Substitutions in a minibinder against Nitrospira cytochrome c

The target is a cytochrome c from Nitrospira sp., or possibly one domain of it. Its binding site is mostly helical and mixes acidic and polar side chains with exposed leucines and a tyrosine. The binder is an 88-residue minibinder.

Target sequence: MKVGEEQWQLQECYNCHKLRGEGGKKRGPELDNIGTLLTVDEIQEKISNPKSFMAEGYEKEWQKGTMPNKFKDLMDPKEMQALAAWLGTFKNASVNTPKPIKKN

Starting design: SREQRRLQRRERRIARRFLRSASPAKKAAVKRRIKRAVSESEDPELKAVKIVAYQLLVRGSTRSYPWANLSPSLLEALEAYLRRIINQ

The two are predicted to dock like this:
């Protein structure tokens, strides 16, 4: 959990994603309920391959590649898994985190 | 403030010179050193300085929310840290 929260800060995820009332108002979905919508493995897949699926309402950002495809170069697998596990703990159903649109 | 912007301009120049001129081996070493320093930091303000250093020297960020919000004294600490970590 400590390593995962550090990666959130190090990788500047807050520039695009709002979490716990802090961070981006912009180009990425709010994530307070993401742990209800995706497994940890699915969160890790999205971080490592941002084009693998999109969030509802964010097709334009998905099309443009607004979430960078560089995190696999910035984080080793353990760091990325820690970030995904940390994000997987966020299950605030009172927040309308946009639903992922998964592949078939 | 004017003092914050002056310090940030100096830090931007330091980071740009490093990213332009450092070898891949030097970049990897700096990345490892900063990651260790972040992990070992217990003081929230000093940890924030090291996080900003990672953002400037490893991610190459030209804008950073934490950087924009550092006080002048923490920006001075950041500059000192950047110069030290680059020259190790």
């Amino acid at each position: 959990m400590k390593v995962g929260e550090e990666q959130w800060q190090l990788q500047e995820c807050y520039n695009c994603h709002k979490l716990r009332g802090e961070g981006g108002k912009k180009r990425g979905p709010e994530l307070d309920n993401i742990g209800t919508l995706l497994t940890v493995d699915e969160i890790q897949e999205k971080i490592s391959n941002p084009k693998s699926f999109m969030a509802e309402g964010y097709e334009k950002e998905w099309q443009k590649g607004t979430m960078p495809n560089k995190f696999k170069d910035l984080m080793d697998p353990k760091e990325m898994q820690a970030l995904a596990a940390w994000l997987g703990t966020f299950k605030n159903a009172s927040v309308n985190t946009p639903k992922p649109i998964k592949k078939n | 403030s004017r003092e914050q912007r002056r310090l940030q301009r100096r830090e931007r120049r330091i980071a740009r010179r490093f990213l332009r001129s450092a070898s891949p081996a030097k970049k990897a070493a700096v990345k490892r050193r900063i990651k260790r320093a972040v992990s070992e930091s217990e003081d929230p303000e000093l940890k924030a300085v090291k996080i900003v250093a990672y953002q400037l020297l490893v991610r190459g960020s030209t804008r950073s929310y934490p950087w924009a919000n550092l006080s002048p004294s923490l920006l001075e600490a950041l500059e000192a840290y950047l110069r030290r970590i680059i020259n190790q």

All structures and binding outcomes here are computational estimates, and none has been measured.

In the starting design, the binder's second helix meets target E6, D73, L74 and E79. Its third helix lies against target E6, Q9 to E12, Y14 and L74, while the following loop and fourth helix reach target E12 and Y14. Each trial modifies the working design, the best so far, and is compared with it. Residues belong to the binder unless marked as the target's.

Trial 1 changes P to D at position 66, in the fourth helix. With this substitution in place, the binder is predicted to outperform the starting design. P66 only rests against target Y14, whereas D66 packs against and hydrogen bonds to target Q9 and Y14. The gain plausibly comes from the carboxylate, which accepts hydrogen bonds as a proline ring cannot. D66 is carried forward.

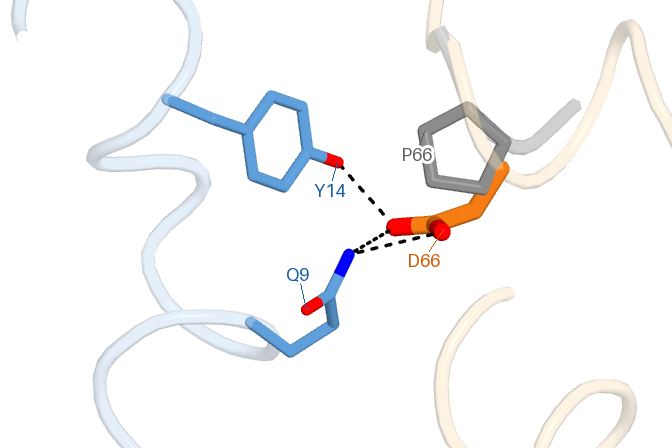
P to D at position 66, with the old side chain in gray, the new one in orange, and target Q9 and Y14 in blue. These views use one predicted model apiece and draw its polar contacts as dashes; the text follows the consensus of the predictions, so the two can differ.

Trial 2 changes K to H at position 35 in the second helix, with Y to H at 54 and R to P at 59 in the third. If these are introduced, binding is expected to weaken greatly, so none is kept. They remove the side chains that form salt bridges to target E79 (K35) and E12 (R59), and the tyrosine covering target L10 and Q11. The variant cannot be placed reliably on the target. Proline may also disturb the helix, but the effects are inseparable.

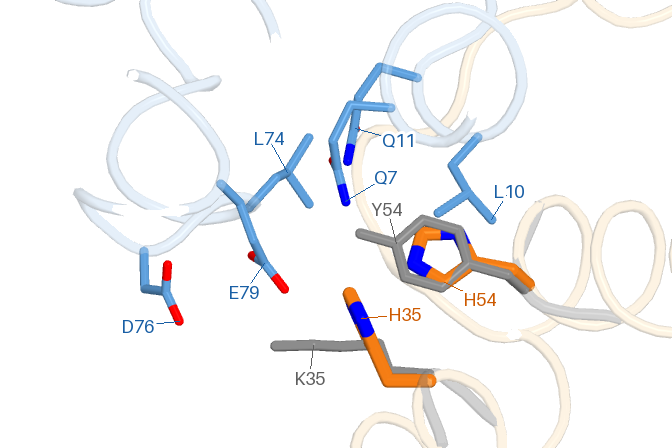
Y to H at position 54 and K to H at 35, laid onto the earlier design's pose, with target L10, Q11, L74 and E79.

Trial 3 changes K to W at position 47 and V to L at 58 in the third helix, with S to T at 61 in the loop. Under this variant, the modelled interaction is strongly disfavored, and the working design stands. K47 forms a salt bridge with target E6, S61 hydrogen bonds to target E12, and V58 only grazes target L74. The new contacts are uncertain, although tryptophan cannot supply lysine's charge.

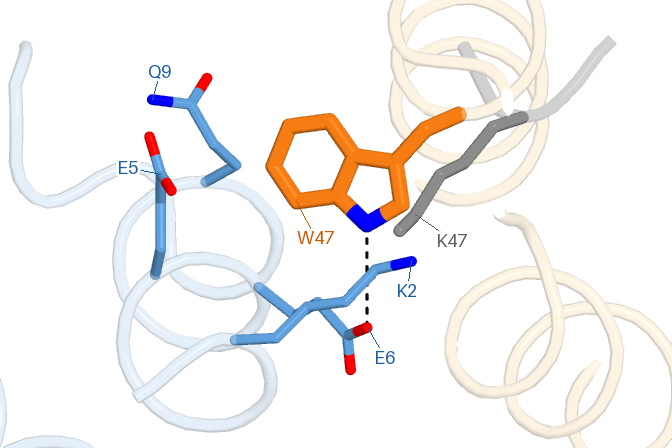
K to W at position 47, with target K2, E5, E6 and Q9.

Trial 4 changes Q to M at position 55 and R to Q at 59 in the third helix, with D to E at 66. The predicted effect on binding is highly unfavorable, and the set is dropped. Methionine cannot reproduce the hydrogen bonds from Q55 to target Y14 and the target Q9 backbone, and glutamine lacks the charge that pairs R59 with target E12. No dependable complex emerges to show whether E66 keeps the bonds of D66.

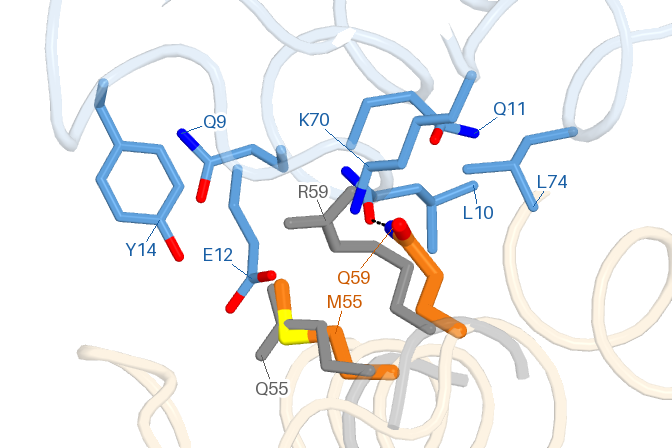
R to Q at position 59 and Q to M at 55, with target Q9, Q11, E12 and Y14.

Trial 5 changes V to T at position 38 in the second helix, K to Y at 47, and R to N at 63 in the loop. Together they hurt computed binding severely and are discarded. V38 lightly touches target E6 and L10, as R63 does target E12. Loss of the salt bridge from K47 to target E6 is therefore a reasonable suspect, though it is not isolated and the variant's placement is unresolved.

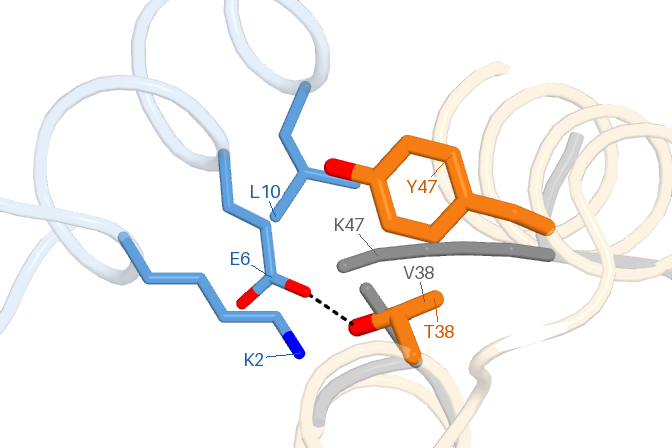
K to Y at position 47 and V to T at 38, with target K2, E6 and L10.

Trial 6 changes K to M at position 31 and S to R at 39, both in the second helix, with R to A at 63. Predicted binding is improved, and this becomes the working design. Where S39 hardly reaches the target, R39 packs against target V3 and forms a salt bridge with target E6. M31 gives up lysine's hydrogen bonds to the backbone of target D73 and L74, and position 63 stays marginal. Elsewhere, K35 gains a bond to the target L74 backbone and packing against target E79, while R59 stops packing against target L74. The new charge pair may outweigh the losses, but it is not tested alone.

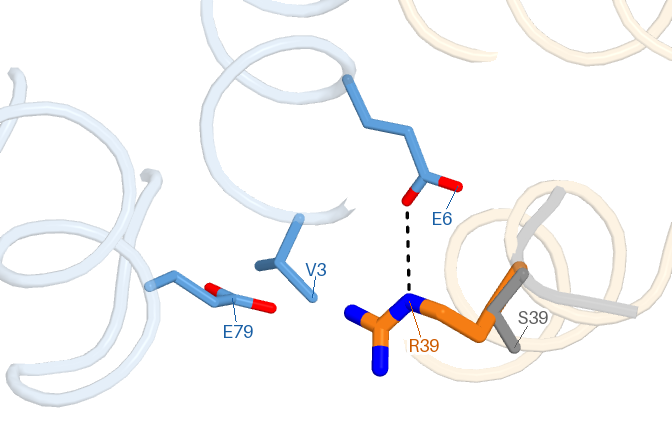
S to R at position 39, with target V3, E6 and E79.

Trial 7 changes S to N at position 61. With it in place, the binder is predicted to underperform the working design, so serine stays. N61 keeps the hydrogen bond to target E12 and adds packing there, but D66 loses its bond to target Q9. The larger side chain may shift the loop and the helix after it.

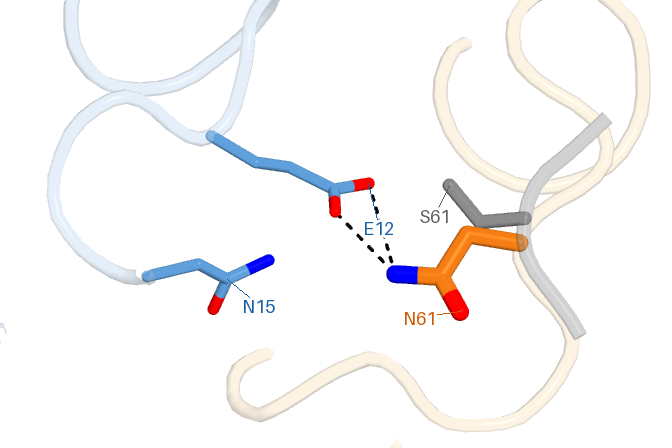
S to N at position 61, with target E12 and N15.

Trial 8 changes I to T at position 51, Y to S at 54 and R to F at 59, all in the third helix. If these are introduced, binding is expected to weaken sharply, and they are not retained. I51 and Y54 together cover target Q9, L10 and Q11, and smaller polar residues probably leave that surface exposed. F59 also cannot form a salt bridge with target E12. No reliable bound arrangement is available to distinguish these explanations.

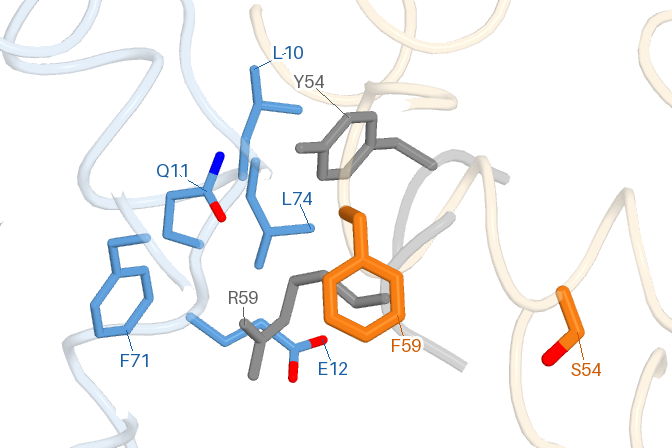
R to F at position 59 and Y to S at 54, with target L10, Q11, E12 and L74.

Trial 9 changes Q to N at position 55, S to G at 61, and Y to I at 65 in the fourth helix. Under this variant, the computed interaction is heavily disfavored, leaving the working design unchanged. The changes shorten the amide that reaches target Q9 and Y14, remove the hydroxyl bonded to target E12, and take away the ring lying against target Y14. What the replacements touch cannot be established.

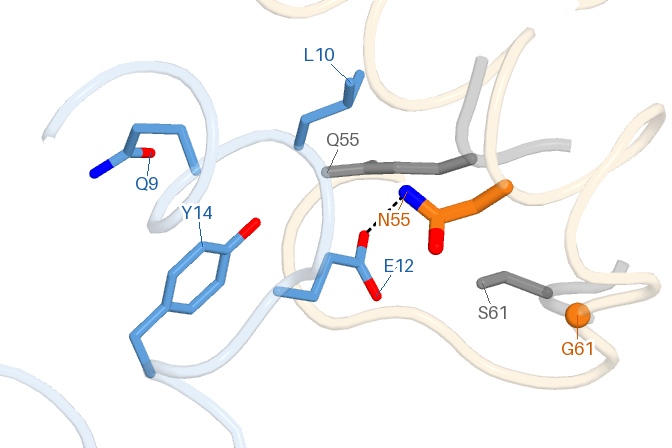
Q to N at position 55 and S to G at 61, with target Q9, L10, E12 and Y14.

Trial 10 changes S to Y at position 61. Its predicted effect on binding is very unfavorable, and it is dropped. Y61 loses serine's hydrogen bond and merely brushes target E12. R59 no longer packs against target E12 and D66 loses its bond to target Q9, although M31 gains packing against target L74. A bulky ring seems to fit this loop position poorly.

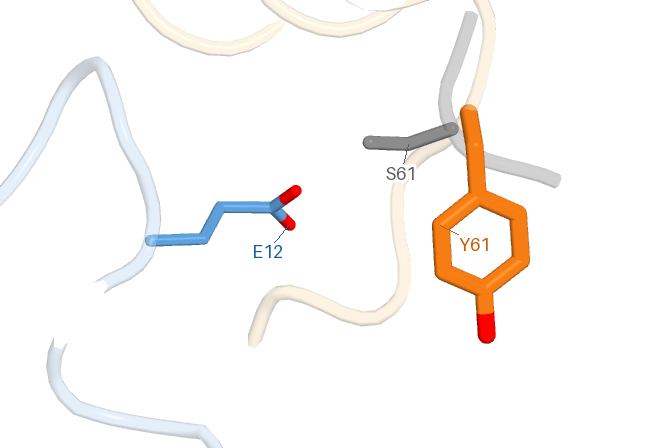
S to Y at position 61, with target E12.

Trial 11 changes Q to E at position 4 in the first helix, Q to N at 55 and R to L at 59. The combination helps predicted binding and becomes the working design. Position 4 has no steady target contact before or after. N55 still packs against target E12 but bonds to the target L10 backbone in place of target Q9 and Y14. L59 gives up arginine's salt bridge to target E12 and bond to the target Q11 backbone, while packing against both residues and target L74, a suitable nonpolar partner.

Nearby, the backbones of A63 and Y65 gain hydrogen bonds to target N15 and Y14, respectively. Y54 loses its bond to the target L74 backbone, and D66 its bonds to target Q9 and Y14. The shorter side chains may let the loop settle more favorably, but no single substitution can be credited.

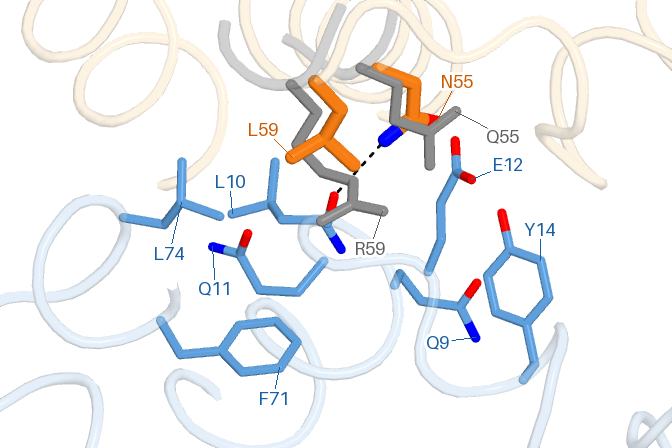
R to L at position 59 and Q to N at 55, with target L10, Q11, E12, Y14 and L74.

Trial 12 changes M to R at position 31, N to Q at 55 and Y to F at 65. Modelled binding is weakened relative to the working design, which is kept. M31 packs against target L74, whereas R31 only skims target D73. Q55 recovers its earlier bonds and D66 again bonds to target Y14, but the backbone bonds from positions 63 and 65 disappear. F65 still lies against target Y14 but lacks tyrosine's contact with target G23. The restored bonds apparently do not make up for these losses.

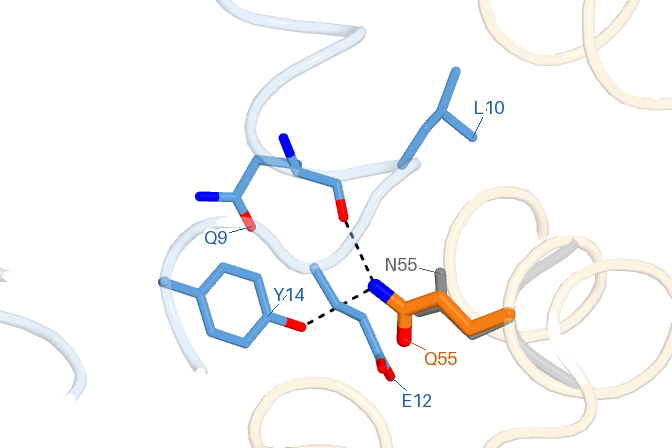
N to Q at position 55, with target Q9, L10, E12 and Y14.

Trial 13 changes R to N at position 39, A to V at 63 and D to E at 66. With these in place, the binder is predicted to underperform the working design and is set aside. N39 makes a backbone hydrogen bond to target K2 but loses arginine's contacts with target V3 and E6. V63 loses the backbone bond to target N15, and position 66 remains peripheral. The lost salt bridge, the altered loop or both could be responsible.

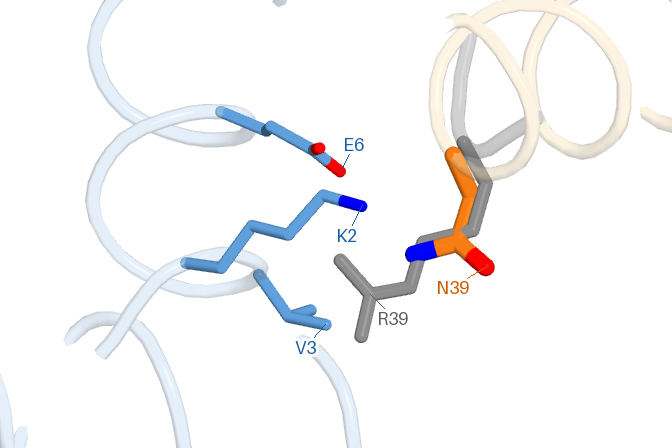
R to N at position 39, with target K2, V3 and E6.

Trial 14 changes K to Y at position 47, S to N at 64 in the loop, and Y to F at 65. Under this variant, the predicted interaction is strongly disfavored, and nothing is carried forward. N64 gains a hydrogen bond to target Y14, which serine scarcely touches. However, Y47 loses the salt bridge and packing with target E6, and F65 has no steady contact, suggesting a looser hold on separate parts of the site.

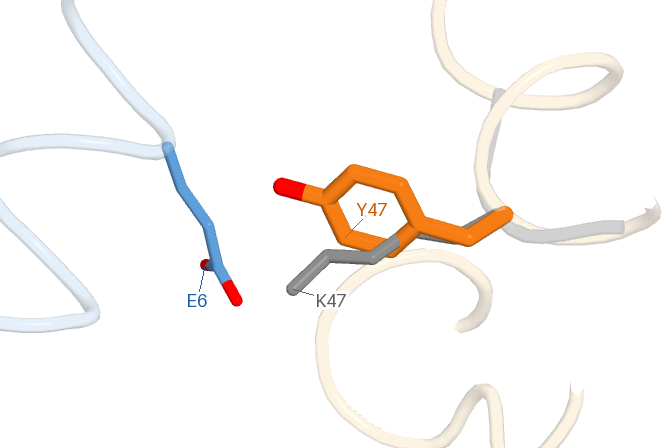
K to Y at position 47, with target E6.

Trial 15 changes K to F at position 35, S to N at 61 and D to S at 66. The computed effect on binding is highly unfavorable, and the working design stands. The variant has no well-defined placement, but phenylalanine cannot replace lysine's salt bridge to target E79 or its bond to the target L74 backbone. N61, beside target E12, may also contribute, while D66 has little contact to lose.

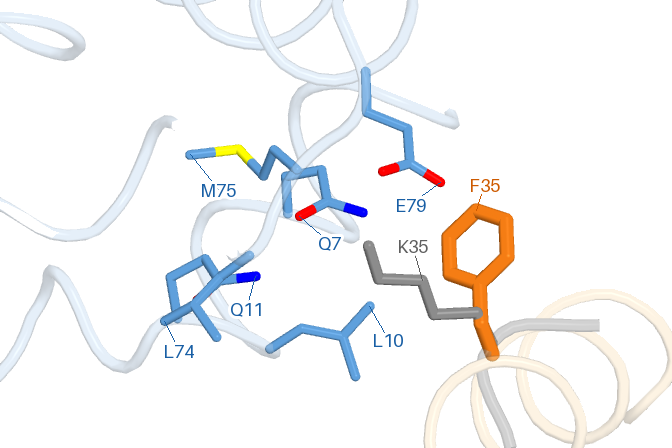
K to F at position 35, with target L10, L74, M75 and E79.

Trial 16 changes S to N at position 61 alone, now alongside N55 and L59. It hurts predicted binding greatly and is rejected. N61 again bonds to and packs against target E12, and N55 gains a bond to the same residue. Yet A63 loses its backbone bond to target N15, and Y65 its backbone bond and packing with target Y14. As in trial 7, added local contact seems to displace the residues that follow.

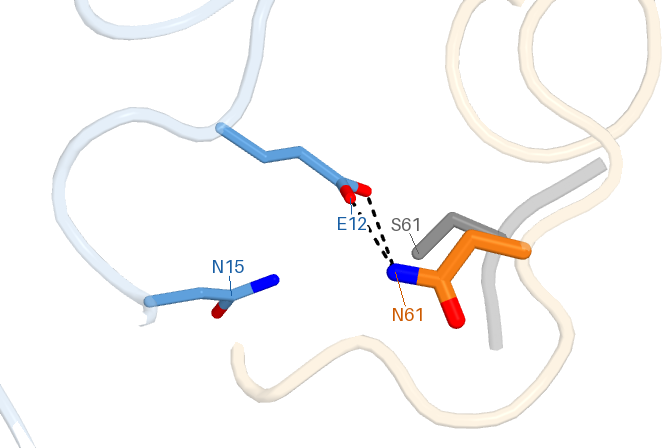
S to N at position 61, with target E12 and N15.

Trial 17 changes V to G at position 38, Y to F at 54 and L to M at 59. If these are introduced, binding is expected to be far weaker, so none is adopted. Glycine removes the side chain resting on target E6 and may destabilize the helix. Phenylalanine lacks a hydroxyl to bond with target Q11, and methionine is more flexible than the leucine against target Q11, E12 and L74. Without a trustworthy model of the complex, the cause remains open.

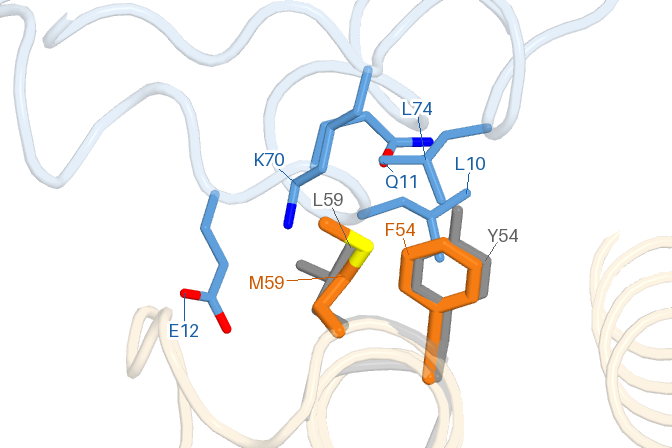
L to M at position 59 and Y to F at 54, laid onto the earlier design's pose, with target L10, Q11, E12 and L74.

The best design overall comes from trial 11 and carries E4, M31, R39, N55, L59, A63 and D66. It is predicted to bind far better than the starting design, and its interface is modelled with confidence.

Final design: SREERRLQRRERRIARRFLRSASPAKKAAVMRRIKRAVRESEDPELKAVKIVAYNLLVLGSTASYDWANLSPSLLEALEAYLRRIINQ

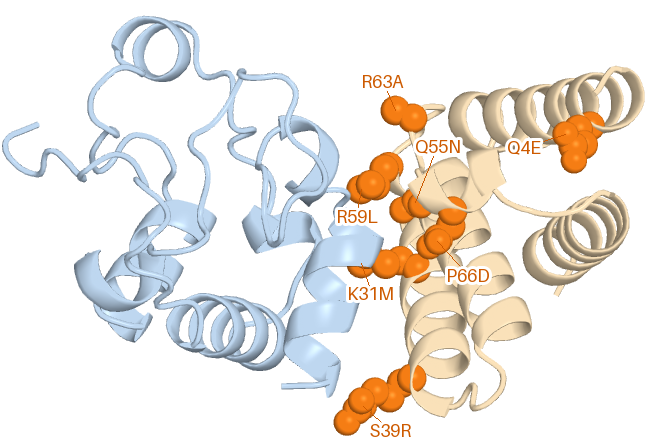
The final complex, with the target in pale blue, the binder in pale orange, and side chains that differ from the start as orange spheres.

The predictions favor a binder that meets the target's acidic helices with positive side chains: R39 and K47 at target E6, and K35 at target E79. They favor nonpolar packing over target L10 and L74 from M31, I51, Y54 and L59, with Y54 also bonding to target Q11 and a short amide at 55 bonding to the target L10 backbone. Around target E12, Y14 and N15, they favor serine at 61, a small residue at 63 and tyrosine at 65. A salt bridge from position 59 appears dispensable, and D66 helps early but makes little contact in the final design.

The clearest thing to avoid is a larger residue at 61, where asparagine and tyrosine each weaken predicted binding on their own. Aromatic residues at 35 or 47 and replacements of Y54 or Y65 also appear only in poorer variants, although that evidence, like most of the preferences above, comes from combined substitutions.